Biochemist: Our target is a YhcH/YjgK/YiaL family protein from Prevotella, and the binder is a 94-residue helical miniprotein. Here are both sequences.
Target: MVICDLKDSARLEALHPLFKMAFDYLKSHNFLEMPLGKIEIKGDELFINNAESELRTKEAQQLEMHRRYIDIHVPLDGEEIIGWTPTADLDEADTTKPYDEAKDVAKSKGPVHTYFVVRPGQMVIDWPEDAHAPIIGEGKLRKAIVKIKL
Starting binder: QNLPSSGTPAGLREDIRALLLEVRRRTEQHGKTKKGQQYEEYEDNIEELLNMDIQSFDELKAEIAKFGPETAKEILRLLQENRAARRRAAAAQQ

Co-folded model of the target and the binder:
Amino acid sequence: MVICDLKDSARLEALHPLFKMAFDYLKSHNFLEMPLGKIEIKGDELFINNAESELRTKEAQQLEMHRRYIDIHVPLDGEEIIGWTPTADLDEADTTKPYDEAKDVAKSKGPVHTYFVVRPGQMVIDWPEDAHAPIIGEGKLRKAIVKIKL
Amino acid sequence: QNLPSSGTPAGLREDIRALLLEVRRRTEQHGKTKKGQQYEEYEDNIEELLNMDIQSFDELKAEIAKFGPETAKEILRLLQENRAARRRAAAAQQ
């Protein structure tokens, strides 16, 4: 898991062939002025969900994890609290949704090891090894979610 | 409070958002029961709908249908039920 300012993204470009393309798109577009929905940049290999989320309490939000995609979470108009636990540290008994091949997601009730705050101008990169509990807070949040196929 | 017309994209989006909040509430009320687990699955489906640029009720029905016949029937029922309840509450506040 990496948390970073978008302006410092150059250090991360070596971590995936499509990262530069993703970071350049994030820095050159105002998602707040674009329609909600999916933006395909390179088919199913790189796309962005331009979203508006109803935030949840820490107690209500579960960990989610993916196998086929890297996530980049980018809050646009407010703070987002995100929980994190290494996927390997989760107990199968705490699984609430088994891995869904069609949706590329599994869910767990936790426990969450770390909570951190992400702000506009920052991003969080999550690999399959990073179980994460996103959209924690109060009210609504506009955010971009980048999906990069492994 | 004035609700957008449900036939417009803004009205459809508001109906979907309100449904998400109601289904989250039902998930919490029912806990780990079979019904609570079922409502939690509906939350996931409704969140997908909320993050789409849906332009018409026909488009919304088409997207809901992709969840399968039993899920689609229940989500449509809940959507209509929750919309009717919200319309009654808005009228009482005039």
How does the starting design sit?

Structural biologist: One caution first: the structures and the verdicts on binding are all computer predictions, with no bench measurement behind them. In the model, binder helices 1 and 2 lie against the target's strand segment Glu52-Ser53-Glu54 and the neighbouring Arg56. From helix 1, Arg13 pairs with target Glu52, Arg17 with Glu52 and Glu54, and Leu20 and Leu21 rest on Glu54. Arg24 hydrogen-bonds to the backbone of Glu54. From helix 2, Glu43 pairs with target Arg56, Asp44 with Lys97 and Lys107, and Glu40 hydrogen-bonds to Gln62. Asn51 covers Ala51, and Asp53, in the loop after the helix, touches Pro35.

Biochemist: Take R24E/E28R on helix 1 together with L50N on helix 2. What happens?

Structural biologist: The mutant underperforms in silico, and the starting design stays the running best. Arg24 had bonded to the backbone of target Glu54 and lain over Arg56; Glu28 and Leu50 made only marginal contacts. The model no longer places the binder dependably, so new contacts can't be read. A glutamate at 24 probably suits the neighbouring Glu54 poorly, though three changes came together.

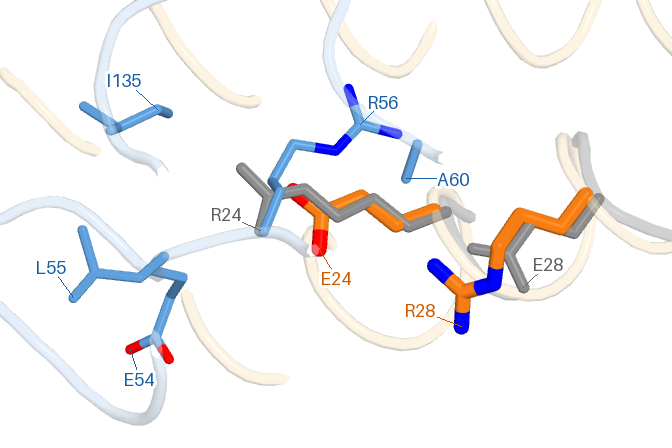
Close-up of R24E and E28R laid onto the earlier pose, with old side chains gray, new ones orange, and target Glu54, Leu55, Arg56, Ala60 and Ile135 blue. These views use one predicted model apiece and draw its polar contacts as dashes; the discussion ignores those that don't recur across predictions.

Biochemist: Next, R17Q on helix 1, E40Y on helix 2 and D53M in the loop.

Structural biologist: Computed binding goes down, so none of the three is kept. Arg17 had paired with target Glu52 and Glu54, Glu40 had bonded to Gln62, and Asp53 had touched Pro35. The predicted placement is again unreliable. Glutamine is uncharged and cannot replace arginine's salt bridges, which may be part of the loss.

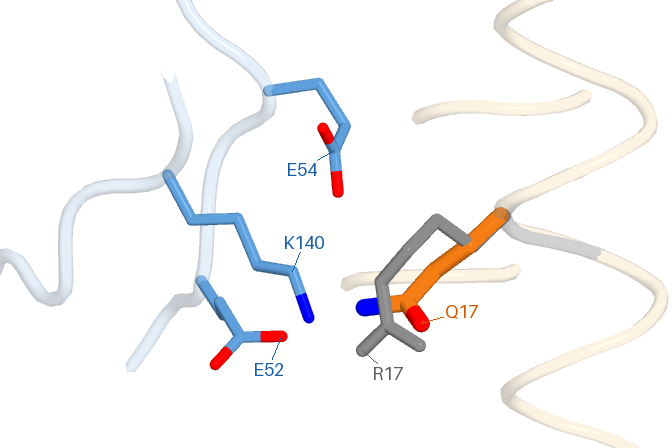
Close-up of R17Q laid onto the earlier pose, with target Glu52, Glu54 and Lys140.

Biochemist: Now a single change, L21I, in the middle of helix 1.

Structural biologist: This one underperforms too, and Leu21 stays. Leucine had rested against target Glu54; with isoleucine the model finds no trustworthy pose. The two side chains are equally greasy and similar in size, so the difference may lie in shape. Here, at least, the drop belongs to one change.

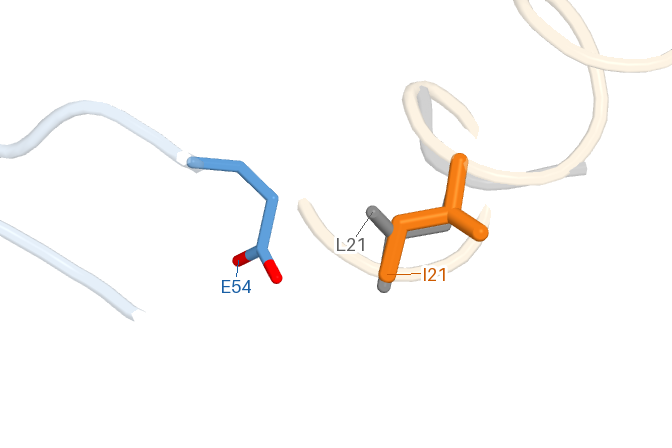
Close-up of L21I beside target Glu54.

Biochemist: What about L21I again, now with E40K and N51S on helix 2?

Structural biologist: Down again in computed binding, with no change to the running best. Besides Leu21's contact, the original side chains supplied Glu40's hydrogen bond to target Gln62 and Asn51's packing on Ala51. No firm pose replaces them. L21I lowers the prediction by itself, so this mutant says little about lysine at 40 or serine at 51.

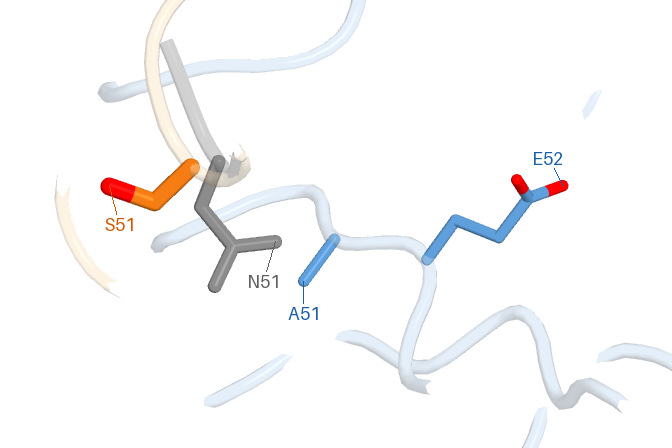
Close-up of N51S laid onto the earlier pose, with target Ala51 and Glu52.

Biochemist: Then R17Q/R24W on helix 1, plus D44N on helix 2.

Structural biologist: It underperforms the running best, which is still the starting design. Arg17 and Asp44 had made salt bridges, to target Glu52 and Glu54 and to Lys97 and Lys107 respectively, while Arg24 bonded to the backbone of Glu54. The model cannot settle the new complex. All three changes remove a charge from a charged site, a likely cost, but their shares can't be separated.

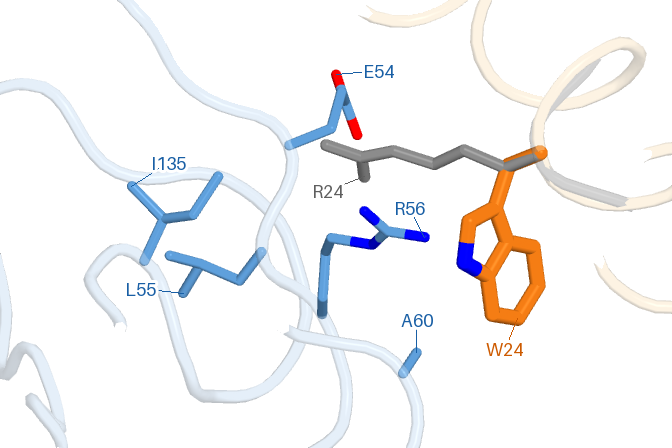
Close-up of R24W laid onto the earlier pose, with target Glu54, Leu55, Arg56, Ala60 and Ile135.

Biochemist: Consider A10E and L20V on helix 1, with K32A in the loop that follows.

Structural biologist: Computed binding falls, and the three are dropped. Ala10 had no lasting contact, Leu20 lay on target Glu54, and Lys32 sat near the like-charged Lys109. Removing Lys32's charge might have been expected to help, so the contacts don't explain the result, and no reliable pose is there to clarify it.

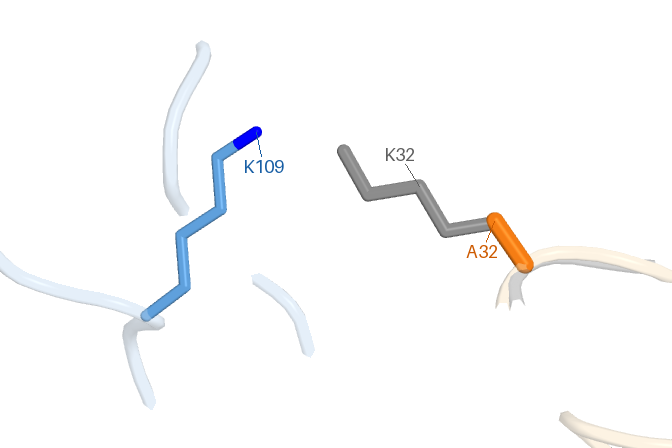
Close-up of K32A laid onto the earlier pose, with target Lys109.

Biochemist: And R13Y/L20R/R24N, all on helix 1?

Structural biologist: The prediction is worse, so helix 1 keeps its original residues. Arg13 had a salt bridge to target Glu52, Leu20 touched Glu54, and Arg24 bonded to the Glu54 backbone. The new arrangement is too uncertain to interpret. Tyrosine and asparagine are uncharged, so lost attraction to the acidic strand is a plausible factor, even with an arginine added at 20.

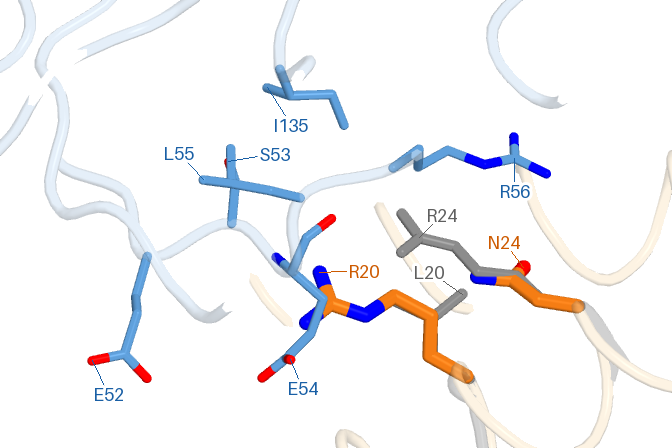
Close-up of R24N and L20R laid onto the earlier pose, with target Glu52, Ser53, Glu54, Leu55, Arg56 and Ile135.

Biochemist: R17H alone, then.

Structural biologist: It underperforms in silico, and Arg17 is retained. Arginine had paired with target Glu52 and Glu54 despite lying near Lys140. With histidine, the pose can't be trusted. Histidine is mostly neutral near physiological pH, so it probably answers those glutamates less well.

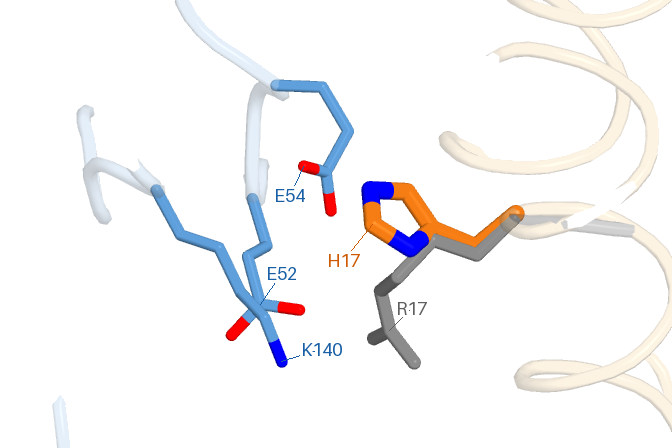
Close-up of R17H laid onto the earlier pose, with target Glu52, Glu54 and Lys140.

Biochemist: Another single change: D53N, in the loop after helix 2.

Structural biologist: This mutant outperforms the starting design and becomes the running best, carrying Asn53 forward. Aspartate had packed on target Pro35; asparagine only grazes Pro35 and Leu36, and Arg17 loses its salt bridge to Glu52. The contacts therefore don't account for the gain. Shedding a negative charge near the acidic strand may help, but that is a guess.

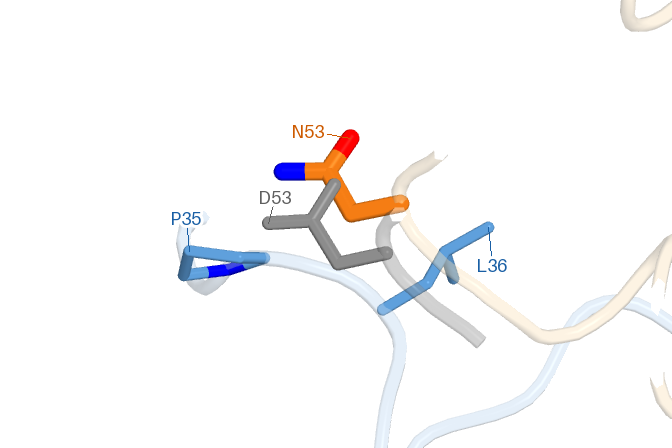
Close-up of D53N, with target Pro35 and Leu36.

Biochemist: On that background, L20V on helix 1 with E47M/N51S on helix 2.

Structural biologist: Computed binding goes up, and all three join Asn53 in the running best. Val20 still rests on target Glu54. Glu47 had little contact, whereas Met47 packs on Ser53 and Glu54. Ser51 keeps the backbone pairing with Gly37, covers Ala51 and bonds to the backbone of Glu52. Replacing a glutamate that faces acidic Glu54 may ease repulsion, though the gain belongs to the set.

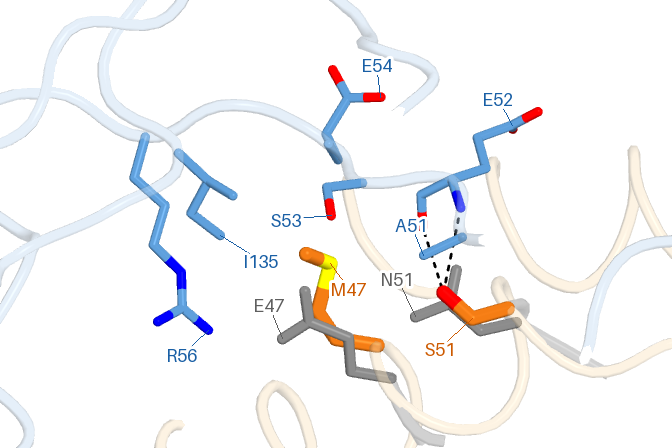
Close-up of N51S and E47M, with target Ala51, Glu52, Ser53, Glu54, Arg56 and Ile135.

Biochemist: Now R13K/V20F on helix 1 and E40Q on helix 2.

Structural biologist: A large drop in the prediction; the running best is untouched. Arg13 had its salt bridge to target Glu52, Val20 its contact with Glu54, and Glu40 its bond to Gln62. No dependable pose emerges. Lysine keeps the charge at 13, so charge loss there isn't the answer; the much bulkier phenylalanine may crowd the site.

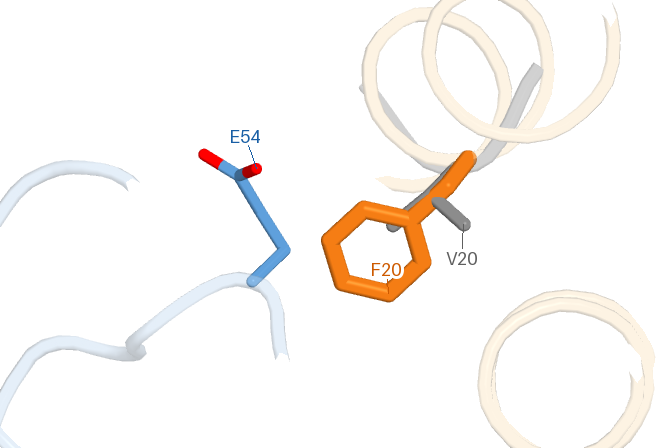
Close-up of V20F laid onto the earlier pose, with target Glu54.

Biochemist: Try three on helix 2: E40I/M47Q/L50Y.

Structural biologist: The mutant outperforms the running best and replaces it, with Ile40, Gln47 and Tyr50 all kept. Glu40's bond to target Gln62 gives way to a hydrogen bond from Ile40's backbone to Arg56. Met47 had packed on Ser53 and Glu54; Gln47 packs on Glu54 and bonds to its backbone. Leu50 had covered Glu52 and Ser53, while Tyr50 covers Glu52 and Lys140. Gln37 now bonds to Gln62. Polar and aromatic groups seem to suit this mixed surface, but the changes can't be ranked.

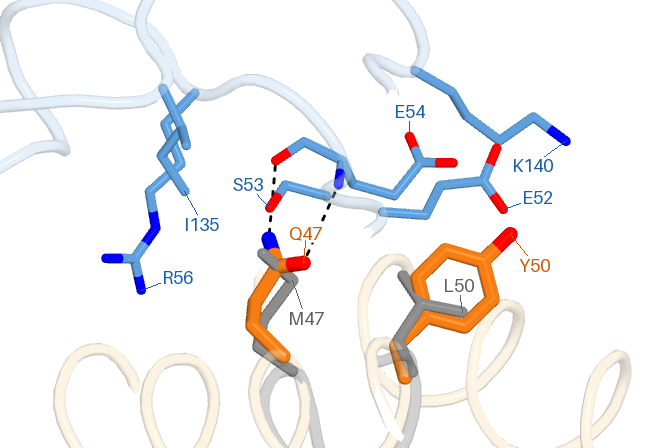
Close-up of L50Y and M47Q, with target Glu52, Ser53, Glu54, Arg56, Ile135 and Lys140.

Biochemist: Staying on helix 2: Q37S/I40T/Q47K.

Structural biologist: Computed binding falls far, and the three are discarded. Ser37 still touches target Thr96 but loses the bond to Gln62. Thr40 packs on Arg56 and bonds to Lys107, in place of the backbone bond to Arg56. Lys47 bonds to Ser53 rather than to the Glu54 backbone. The binder also shifts, costing Arg13 its salt bridge to Glu52. Serine's shorter side chain may simply not reach Gln62.

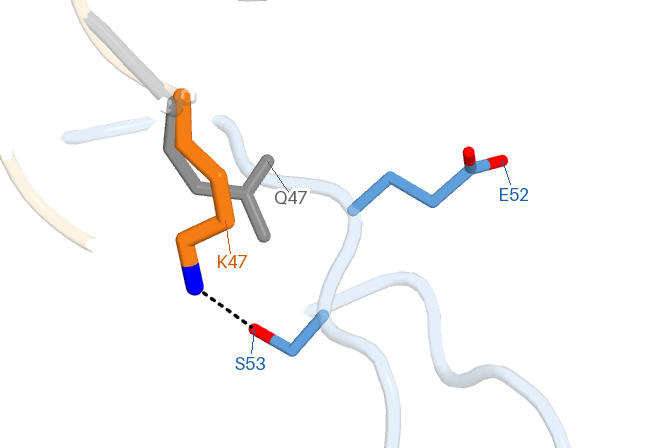
Close-up of Q47K, with the old binder laid onto the new pose and target Glu52 and Ser53 shown.

Biochemist: R17H returns, with L21M on helix 1 and Y50F on helix 2.

Structural biologist: It underperforms, and Arg17, Leu21 and Tyr50 remain. His17 trades the salt bridge with target Glu54 for a hydrogen bond and still packs on Lys140. Met21 only brushes Glu54, where leucine had packed. Phe50 covers Glu52 and Glu54 but leaves Lys140. Weaker charge pairing at 17 is a likely contributor, in line with R17H alone.

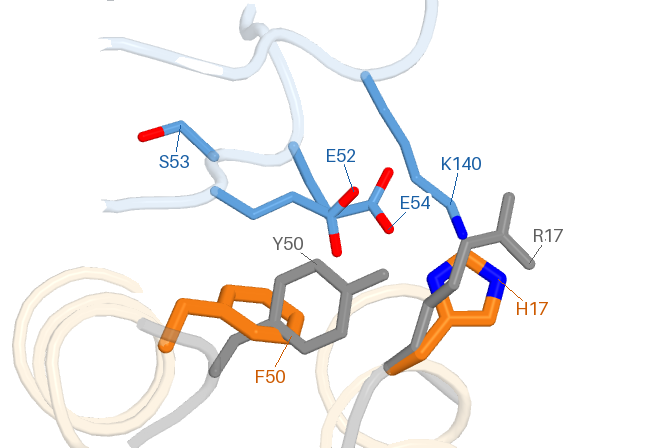
Close-up of Y50F and R17H, with target Glu52, Ser53, Glu54 and Lys140.

Biochemist: What of S51N on helix 2, N53D in the loop and N82S on helix 4?

Structural biologist: Much worse by prediction, so Ser51 and Asn53 stay. Asn51 still packs on target Ala51 and bonds to the Glu52 backbone, but the backbone pairing with Gly37 is gone. Asp53 loses even the faint touch on Pro35 and Leu36; residue 82 has no steady contact either way. Arg13 also gives up its salt bridge to Glu52. The bulkier asparagine may disturb the close approach to Gly37.

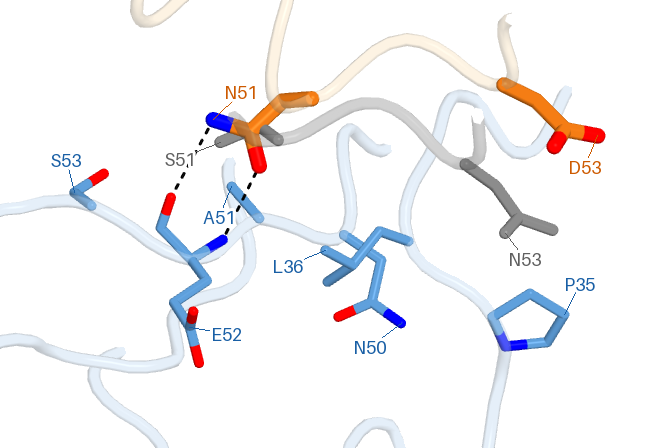
Close-up of S51N and N53D, with target Pro35, Leu36, Asn50, Ala51, Glu52 and Ser53.

Biochemist: Next, D44P/Q47N/Y50I, along helix 2.

Structural biologist: Computed binding goes down sharply, and none is adopted. Asp44 had paired with target Arg56 and Lys107; Pro44 scarcely meets Arg56. Asn47 keeps glutamine's contacts with Glu54, while Ile50 holds Glu52 but loses Lys140. Proline carries no charge and tends to disrupt helices, so it is a reasonable suspect, not a proven one.

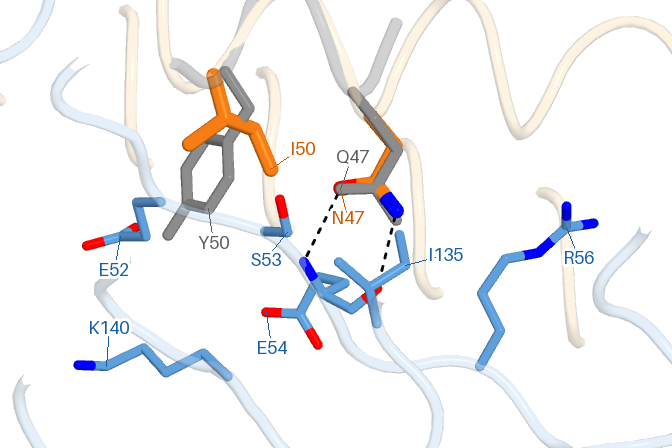
Close-up of Q47N and Y50I, with target Glu52, Ser53, Glu54, Arg56, Ile135 and Lys140.

Biochemist: And G36A by itself, at the start of helix 2?

Structural biologist: Computed binding is essentially level, so the change isn't carried forward. Neither glycine nor alanine has a steady target contact. Ile40's backbone bond to target Arg56 disappears, apparently without much consequence. A small swap away from the interface would be expected to matter little.

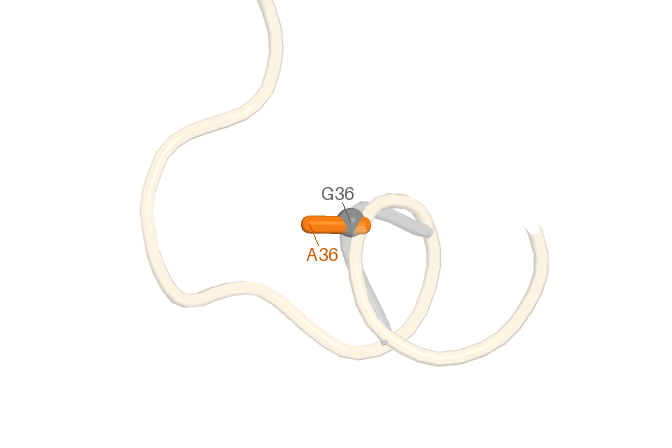
Close-up of G36A, with no target residue near enough to be drawn.

Biochemist: Finally, I40Q/E43N/D44N on helix 2.

Structural biologist: It underperforms by a wide margin, leaving the running best in place. Ile40 had its backbone bond to target Arg56, Glu43 a salt bridge to Arg56, and Asp44 salt bridges to Arg56 and Lys107. The model gives no clear replacement. Losing two acids opposite basic residues probably hurts.

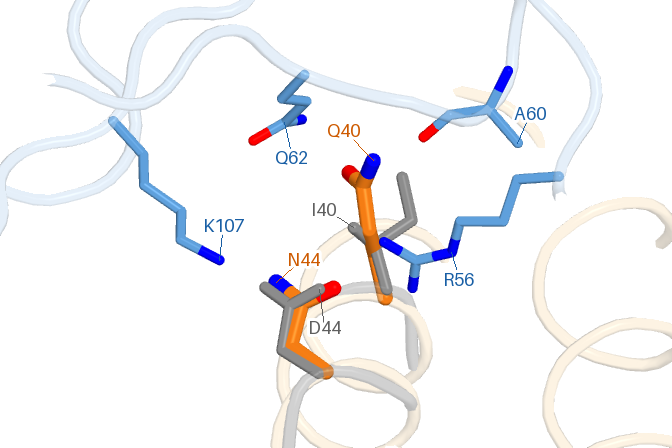
Close-up of D44N and I40Q laid onto the earlier pose, with target Arg56, Ala60, Gln62 and Lys107.

Biochemist: So which design finishes on top?

Structural biologist: The E40I/M47Q/L50Y mutant, which also carries D53N, L20V and N51S. It is predicted to bind far better than the starting design, in a confidently modelled pose.
Final binder: QNLPSSGTPAGLREDIRALVLEVRRRTEQHGKTKKGQQYIEYEDNIQELYSMNIQSFDELKAEIAKFGPETAKEILRLLQENRAARRRAAAAQQ

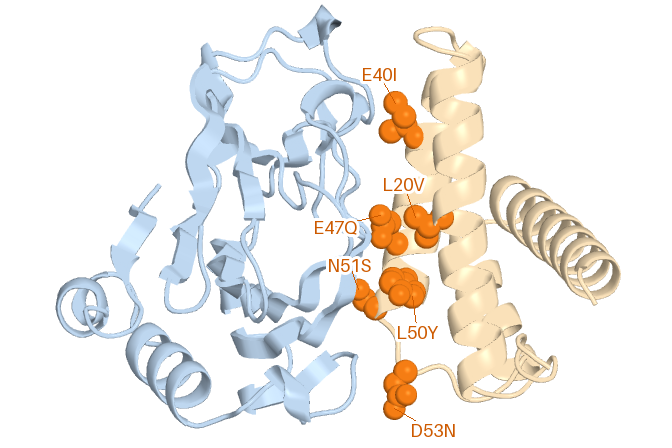
The whole final complex, with the target pale blue, the binder pale orange, and side chains that differ from the start as orange spheres.

Biochemist: What does this target want from a binder, then?

Structural biologist: The predictions favor matching charge along two helices. On helix 1, keep arginine at 17 for target Glu54: histidine fails even alone. Arginine at 13 and 24 also looks valuable, though their replacements were only tried in groups. Keep leucine at 21, since isoleucine alone lowers the prediction. At 20, valine sits in the best design, while phenylalanine and arginine appear only in losing sets.

On helix 2, the predictions favor acids at 43 and 44 facing Arg56 and Lys107; every set that removed Asp44 lost. They also favor glutamine at 47, tyrosine at 50 and small serine at 51, with isoleucine at 40, but these rose in groups, so their separate worth is open. Serine at 51 also appeared in one losing set, alongside L21I. In the loop, asparagine at 53 beats aspartate in a clean comparison, for reasons the contacts leave unclear.

What to avoid, then, is stripping charge from the salt-bridging positions, or reshaping Leu21. And count contacts cautiously: D53N improves the prediction while appearing to touch less.